# Tuning a minibinder against a Eubacteriales phosphoesterase

The target is a phosphoesterase from Eubacteriales.

Target sequence: MKEILILSDSHGCYPLVQKAVEAQPHASGIIFLGDGLKDIERLQAEGCTLPVYAVRGNCDFSSLYPAEALEVFEHNLIFFCHGHHYGVKYTLDDFARAVKDRGAAIGLFGHTHLPTLEERDGVTLFNPGSIGAPRFGGPSYGLLQLYENGEVKLQHKELIIW

Starting minibinder: MALSREEQFEEELEQFRAVMEFMMRAFRRQRRRARRRGDRREFRRFVRRWLKDLAEYLRRFFLRLARILR

A model of the two together, with the target as the first chain:
Amino acid sequence: MKEILILSDSHGCYPLVQKAVEAQPHASGIIFLGDGLKDIERLQAEGCTLPVYAVRGNCDFSSLYPAEALEVFEHNLIFFCHGHHYGVKYTLDDFARAVKDRGAAIGLFGHTHLPTLEERDGVTLFNPGSIGAPRFGGPSYGLLQLYENGEVKLQHKELIIW
Amino acid sequence: MALSREEQFEEELEQFRAVMEFMMRAFRRQRRRARRRGDRREFRRFVRRWLKDLAEYLRRFFLRLARILR
């Protein structure tokens, strides 16, 4: 089993990004869904060697990162983006179609700052919530668990801060 | 402990092969759908997006390879 950390919407709150990575010491990679690219760059500059798969959000001003991406994790094609171009604050229909049209079964998005796990049009849509600016509850992130038999589990995690 | 540069390179090639397999499967599926429906406009839009996705993936793929070889 491999585990990938899913983070989004850190909005300059680097210490919480660092704590999320520390909370998951068995993670073998990081997917970052935008709105905090500087936090991810700082994480890498300060010694994190995990592979990072990042996309830019609506608040990011970088041409070095794509707006959306396709990657394979184990045996699963995953489409991911920040979500603002697909209107995810209003409906998931356009995002679900974009995932399905690319042949992916899993779509990851951010932007809403709300943890979400839904099935739509035969695809799974997941939002880890915001690690830096949650709308409800505490800081949150996601964990993608990839099994050798092709099984995938997506879990929401709340970062507990005392 | 950490993967060697050679191991990282081989892992990237395997991921590349897998991405291409998925993208080709999606392409063939959409071509079959377009033939059944006779919808050339929708298929052209799909092909344009498919090419954009491939180009963006290749750009990131080569950037990752450059990091490995540095």

All structures and outcomes here are computed predictions, and none has been confirmed by experiment.

## 1. What do Gln15Ser and Arg29Gln do together?

In the binder's first helix, Gln15 grazes the target's Tyr53, Glu71 and Val72, while Arg29 has no consistent partner. The pair is disfavored by the calculation. The variant cannot be placed reliably on the target, and such faint original contacts do little to explain why.

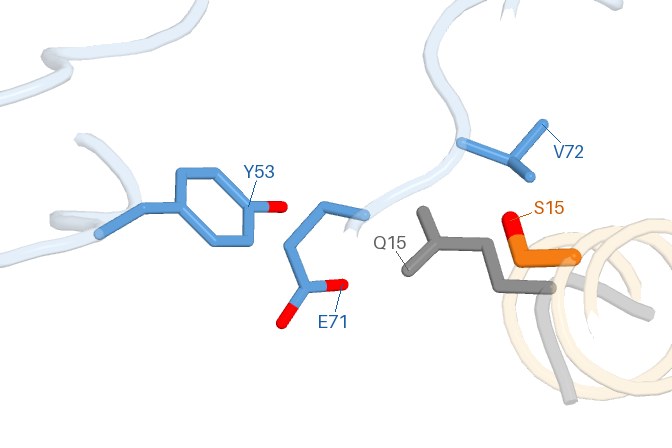
Gln15Ser near the target's Tyr53, Glu71 and Val72, with the old side chain gray, the new one orange and target residues blue. Throughout, dashed lines are the polar contacts of just the one model drawn; the text counts only contacts that most of the models share.

## 2. How do Ala26Val and Arg59Met fare?

Binder Ala26 brushes the target's Arg102, and Arg59, in the second helix, skims target Leu64, Tyr65 and Pro66. Predicted affinity falls sharply, leaving no dependable binding mode. Both replacements are hydrophobic, but either or both could be responsible.

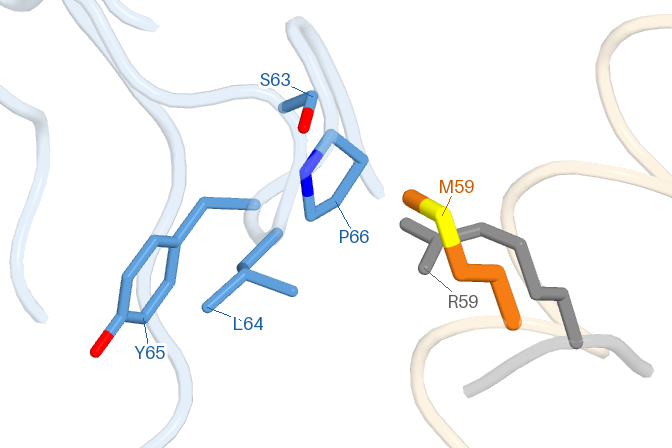
Arg59Met beside the target's Leu64, Tyr65 and Pro66.

## 3. What follows from Asp53Glu with Arg59Asp?

Binder Asp53, in the second helix, forms a salt bridge with the target's Arg102 and rests against Leu70, close to the like-charged Glu68. Arg59 lies lightly along the target's Leu64 loop. These mutations are expected to reduce affinity greatly, and the docking becomes uncertain. Glutamate keeps the charge but may reach too far, although the charge reversal at 59 confounds that reading.

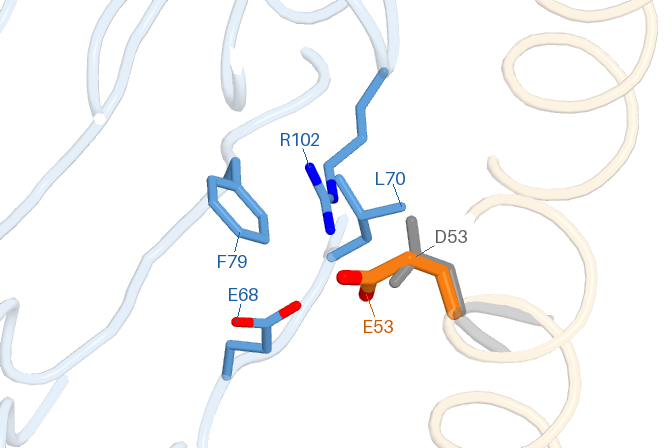
Asp53Glu, overlaid on the earlier pose, with the target's Glu68, Leu70 and Arg102.

## 4. What about Asp53Gln alone?

This mutation makes the binder's partner for target Arg102 longer and neutral. The calculation strongly disfavors it and finds no trustworthy pose. Glutamine cannot form a salt bridge, so aspartate's charge, its compact fit beside target Leu70, or both probably matter.

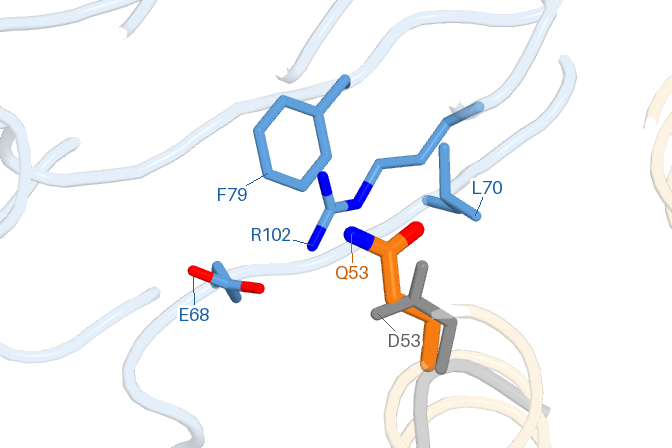
Asp53Gln, superimposed on the earlier pose, near the target's Leu70 and Arg102.

## 5. Where do Asp53Asn and Glu56Arg lead?

Asparagine keeps the size of binder Asp53 without its charge for target Arg102, while arginine replaces a glutamate leaning on target Pro66. Predicted affinity drops steeply, with no settled pose. Losing the salt bridge is a plausible cause, though Arg56 may contribute. The starting design remains the running best.

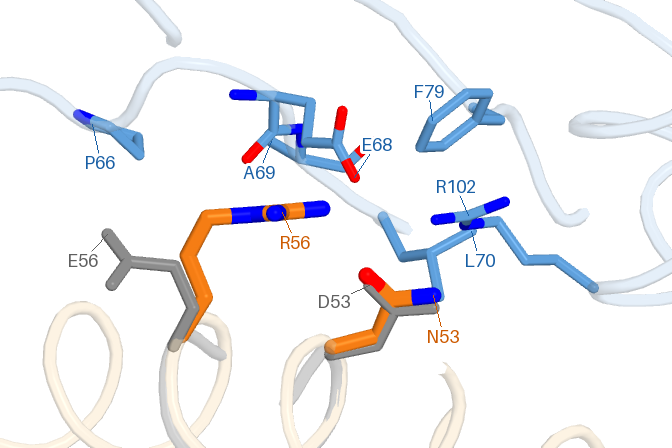
Asp53Asn and Glu56Arg, mapped onto the earlier pose, with the target's Pro66, Leu70 and Arg102.

## 6. What does Ala26Asn change?

The binder's small Ala26 only just reaches target Arg102. Asparagine here is expected to enhance affinity greatly, and the variant becomes the running best. Asn26 hydrogen-bonds to the backbone of target Asp101 and Arg102 and nestles against Arg102 and Gly103. Its amide likely suits the exposed backbone at this helix end, offering bonds that neither alanine's nor valine's side chain can make.

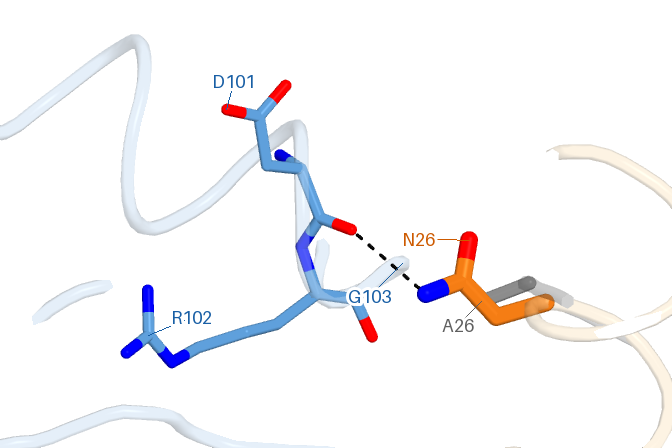
Ala26Asn beside the target's Asp101, Arg102 and Gly103.

## 7. How does the target take Gln15Lys and Gln30His?

Binder Gln15 makes glancing contact with target Tyr53 and Val72, as Gln30 does with Asp101. Predicted affinity rises, and both mutations join the running best. Lys15 hydrogen-bonds to target Tyr53, and His30 to the backbone of Asp101. Firmer polar contacts at both ends of the interface probably help, but their shares cannot be separated.

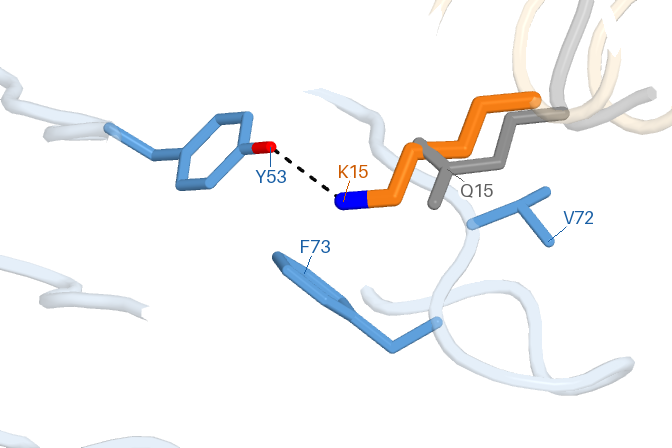
Gln15Lys with the target's Tyr53, Val72 and Phe73.

## 8. What comes of Glu14Arg plus Phe62Ala?

Neither Glu14 in the binder's first helix nor Phe62 in its second touches the target consistently. The combination is heavily disfavored by the calculation, and its placement is unreliable. Interface contacts do not explain this.

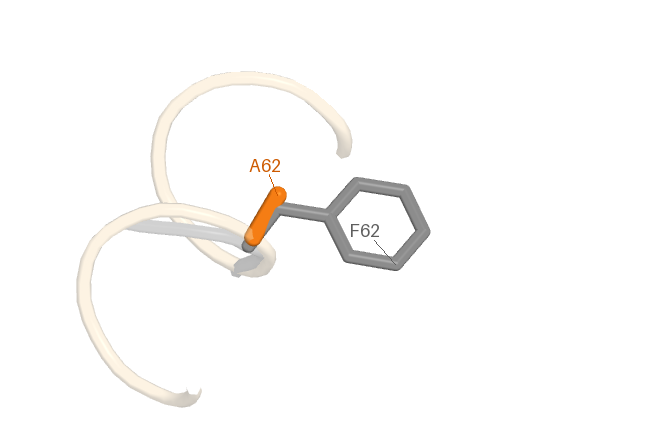
Phe62Ala, overlaid on the earlier pose, with no target residue close enough to draw.

## 9. What is the effect of Lys15Glu and Phe22Gln?

Binder Lys15 bonds to target Tyr53, and Phe22 lies against Val72, His75 and Leu77. Predicted affinity plunges, and no clear pose emerges. Glutamine may cover that largely nonpolar patch poorly, and glutamate brings negative charge toward an acidic part of the target. Either could account for the loss.

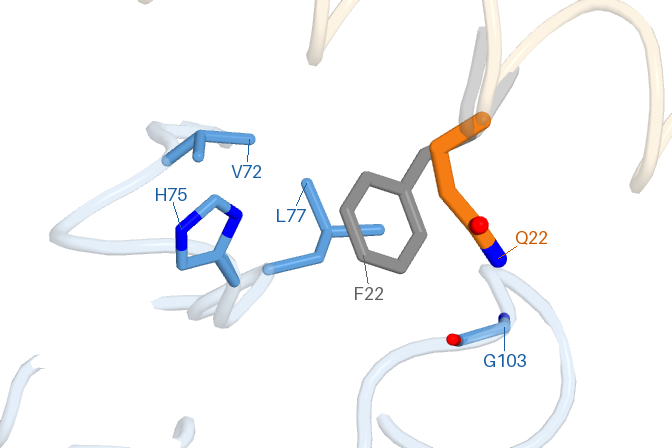
Phe22Gln, superimposed on the earlier pose, with the target's Val72, His75 and Leu77.

## 10. How does Val19Tyr play out?

Binder Val19 sits against the target's Val72. With tyrosine, predicted affinity is essentially unchanged, so the running best stands. Tyr19 spreads over target Leu70, Val72 and Leu77, and binder Phe22 and Asn26 gain contact with Asn76 and Gly103, respectively. However, binder Ala18 leaves Val72, Asp53 leaves Leu70, and Arg59 loses a hydrogen bond to the target backbone. Gains and losses seem to cancel.

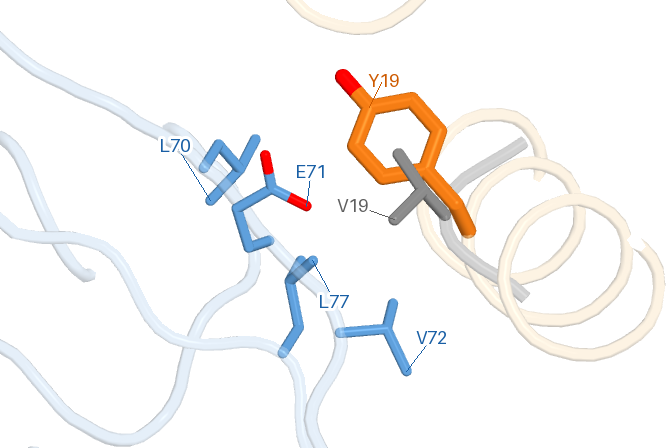
Val19Tyr among the target's Leu70, Val72 and Leu77.

## 11. What happens with Arg59Glu and Arg64His?

Binder Arg59 hydrogen-bonds to the backbone of target Leu64, while binder Arg64 lies on target Tyr53 and pairs with Glu71. The variant is expected to reduce affinity severely, and its binding mode is unresolved. Glutamate cannot donate that hydrogen bond, and the shorter, mostly neutral histidine is a poor salt-bridge partner, so both may cost something.

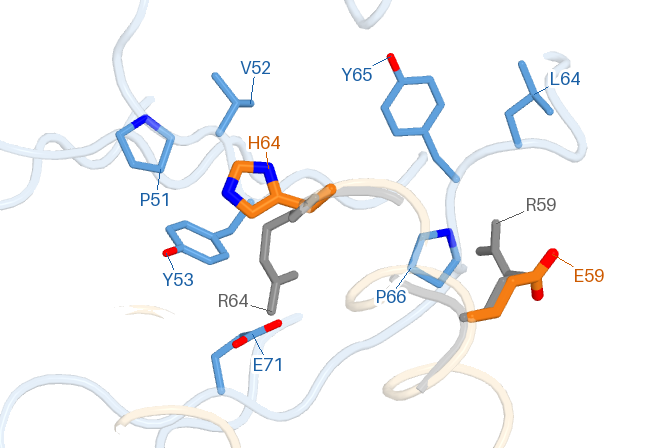
Arg59Glu and Arg64His, mapped onto the earlier pose, near the target's Tyr53, Leu64 and Glu71.

## 12. How do Glu14Arg and Val19Tyr combine?

Binder Glu14 has no regular target partner, and Val19 touches target Val72. The calculation rates the variant about level with the running best, and it is not kept. Arg14 stays unengaged, while Tyr19 again reaches target Leu70, Val72 and Leu77. Binder Asp53 again loses Leu70 and Arg59 its backbone bond, suggesting a similar trade.

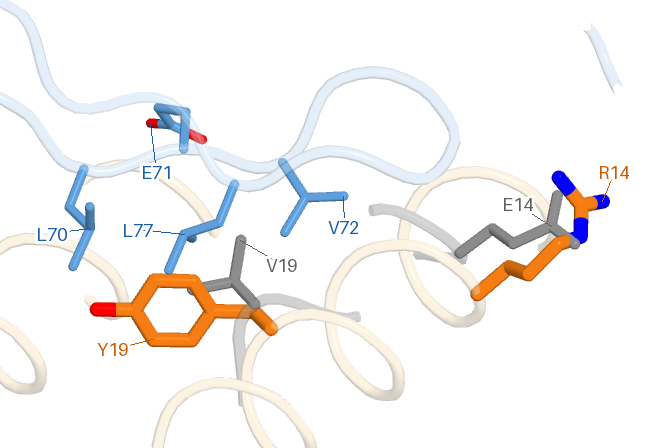
The Glu14Arg and Val19Tyr variant, with the target's Leu70, Val72 and Leu77.

## 13. What does Phe22Arg do?

The ring of binder Phe22 covers target Val72, His75 and Leu77. Predicted affinity falls a long way. Arg22 still touches His75 and Leu77 and even hydrogen-bonds to the His75 backbone, but it loses Val72. The new bond apparently cannot replace a broad hydrophobic face, which also fits the result with glutamine.

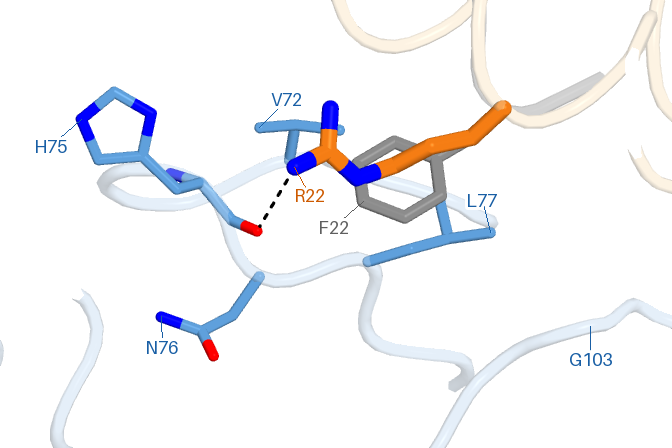
Phe22Arg against the target's Val72, His75 and Leu77.

## 14. Does Leu3Met matter?

Leu3, in the binder's N-terminal loop, makes no lasting target contact. Predicted affinity holds about steady, and the mutation is left behind. Met3 is equally unengaged, so the interface likely never senses this conservative swap.

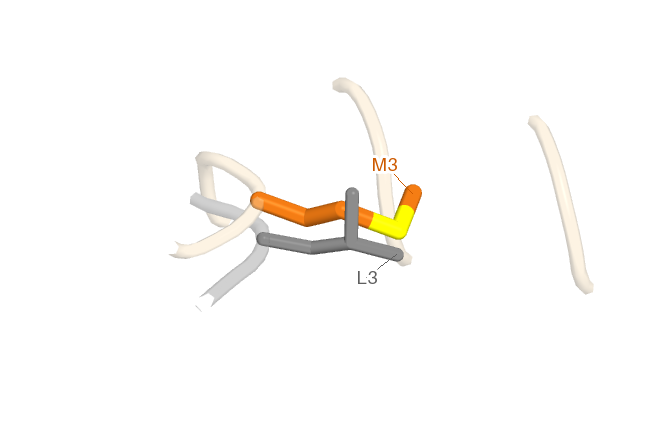
Leu3Met, with no target residue near enough to show.

## 15. What about Phe62Ala by itself?

Binder Phe62 has no steady partner on the target. Removing its ring makes little difference to predicted affinity, and the running best is retained. Ala62 finds no partner either. Since Glu14Arg is also tolerated alongside Val19Tyr, the steep fall in variant 8 may reflect the combination or an unsteady prediction.

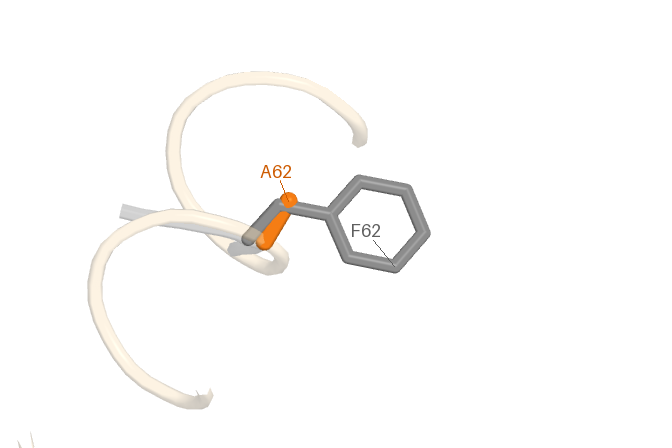
Phe62Ala, with no target residue within drawing range.

## 16. How do Lys15Trp and Val19Trp fare?

Binder Lys15 bonds to target Tyr53, and Val19 contacts Val72. The two tryptophans are strongly disfavored by the calculation. Trp15 meets target Phe73 instead of Tyr53, while Trp19 lies on Glu71 and Val72 and bonds to the Leu70 backbone. The binder shifts, pulling its Ala18 off Val72 and its Asp53 off Leu70. Together, the rings are probably too bulky for the original fit.

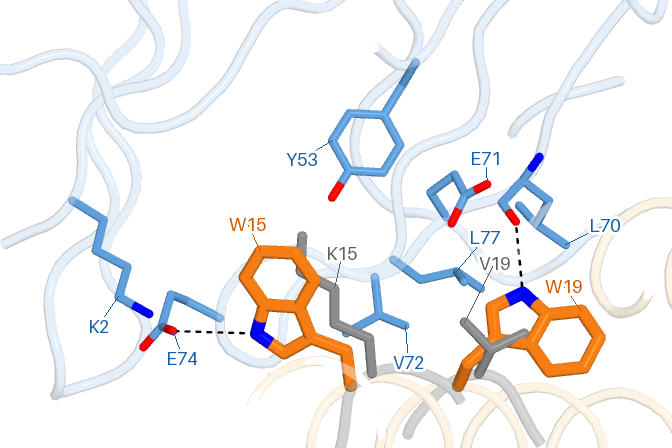
Lys15Trp and Val19Trp near the target's Tyr53, Leu70, Glu71 and Val72.

## 17. What do Ala18Leu and Arg67Ala bring?

Ala18, in the binder's first helix, touches target Val72, and Arg67, late in the second, grazes target Gln44. The pair is expected to enhance affinity, and both mutations are kept. Leu18 reaches target His75 as well as Val72, while Ala67 has no stable contact. Fuller hydrophobic packing is a likely reason, although neither mutation is tested alone.

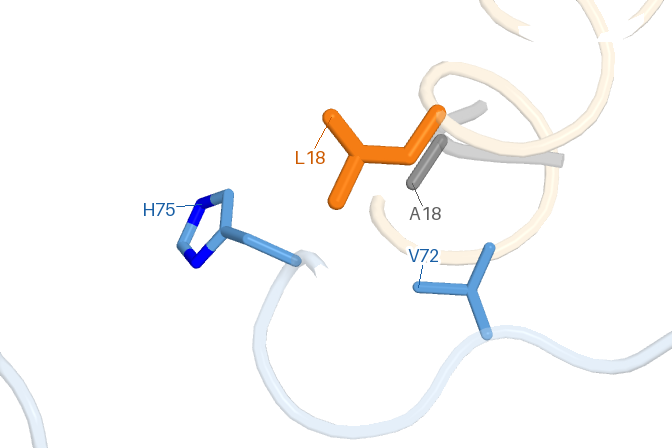
Ala18Leu beside the target's Val72 and His75.

## The best design and what the target wants

Variant 17 is the overall best, carrying Gln15Lys, Ala18Leu, Ala26Asn, Gln30His and Arg67Ala. Its interface is confidently modelled, and its predicted affinity is far above that of the starting design.

Final sequence: MALSREEQFEEELEKFRLVMEFMMRNFRRHRRRARRRGDRREFRRFVRRWLKDLAEYLRRFFLRLAAILR

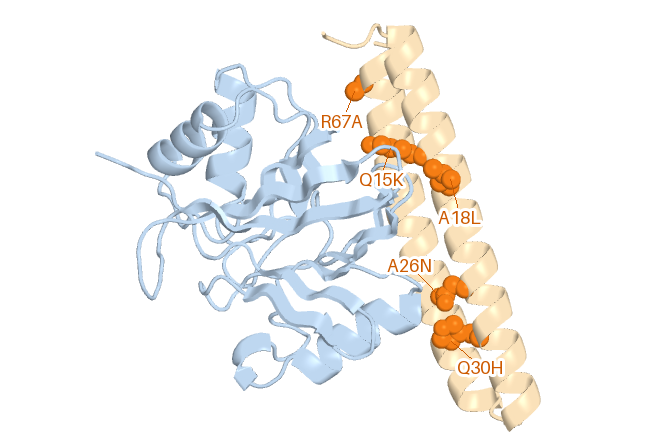
The final complex, with the target pale blue, the binder pale orange and the mutated side chains as orange spheres.

The predictions favor a hydrophobic center, with binder Leu18, Val19 and especially Phe22 covering the target patch of Val72, His75 and Leu77. Around it they favor hydrogen-bonding side chains. Binder Asn26, the clearest single gain, joins Arg29 and His30 in gripping the target backbone from Lys100 to Arg102, while Lys15 reaches target Tyr53.

On the binder's second helix, the favored arrangement is a short, acidic Asp53 facing target Arg102, long, basic Arg60 and Arg64 facing Glu71, and Arg59 bonding to the backbone of target Leu64. The support for these arginines comes only from modelled contacts and paired mutations.

The calculations argue against polar or charged replacements for binder Phe22, neutralizing Asp53, stripping the arginines at 59 and 64 together, and crowding positions 15 and 19 with tryptophans.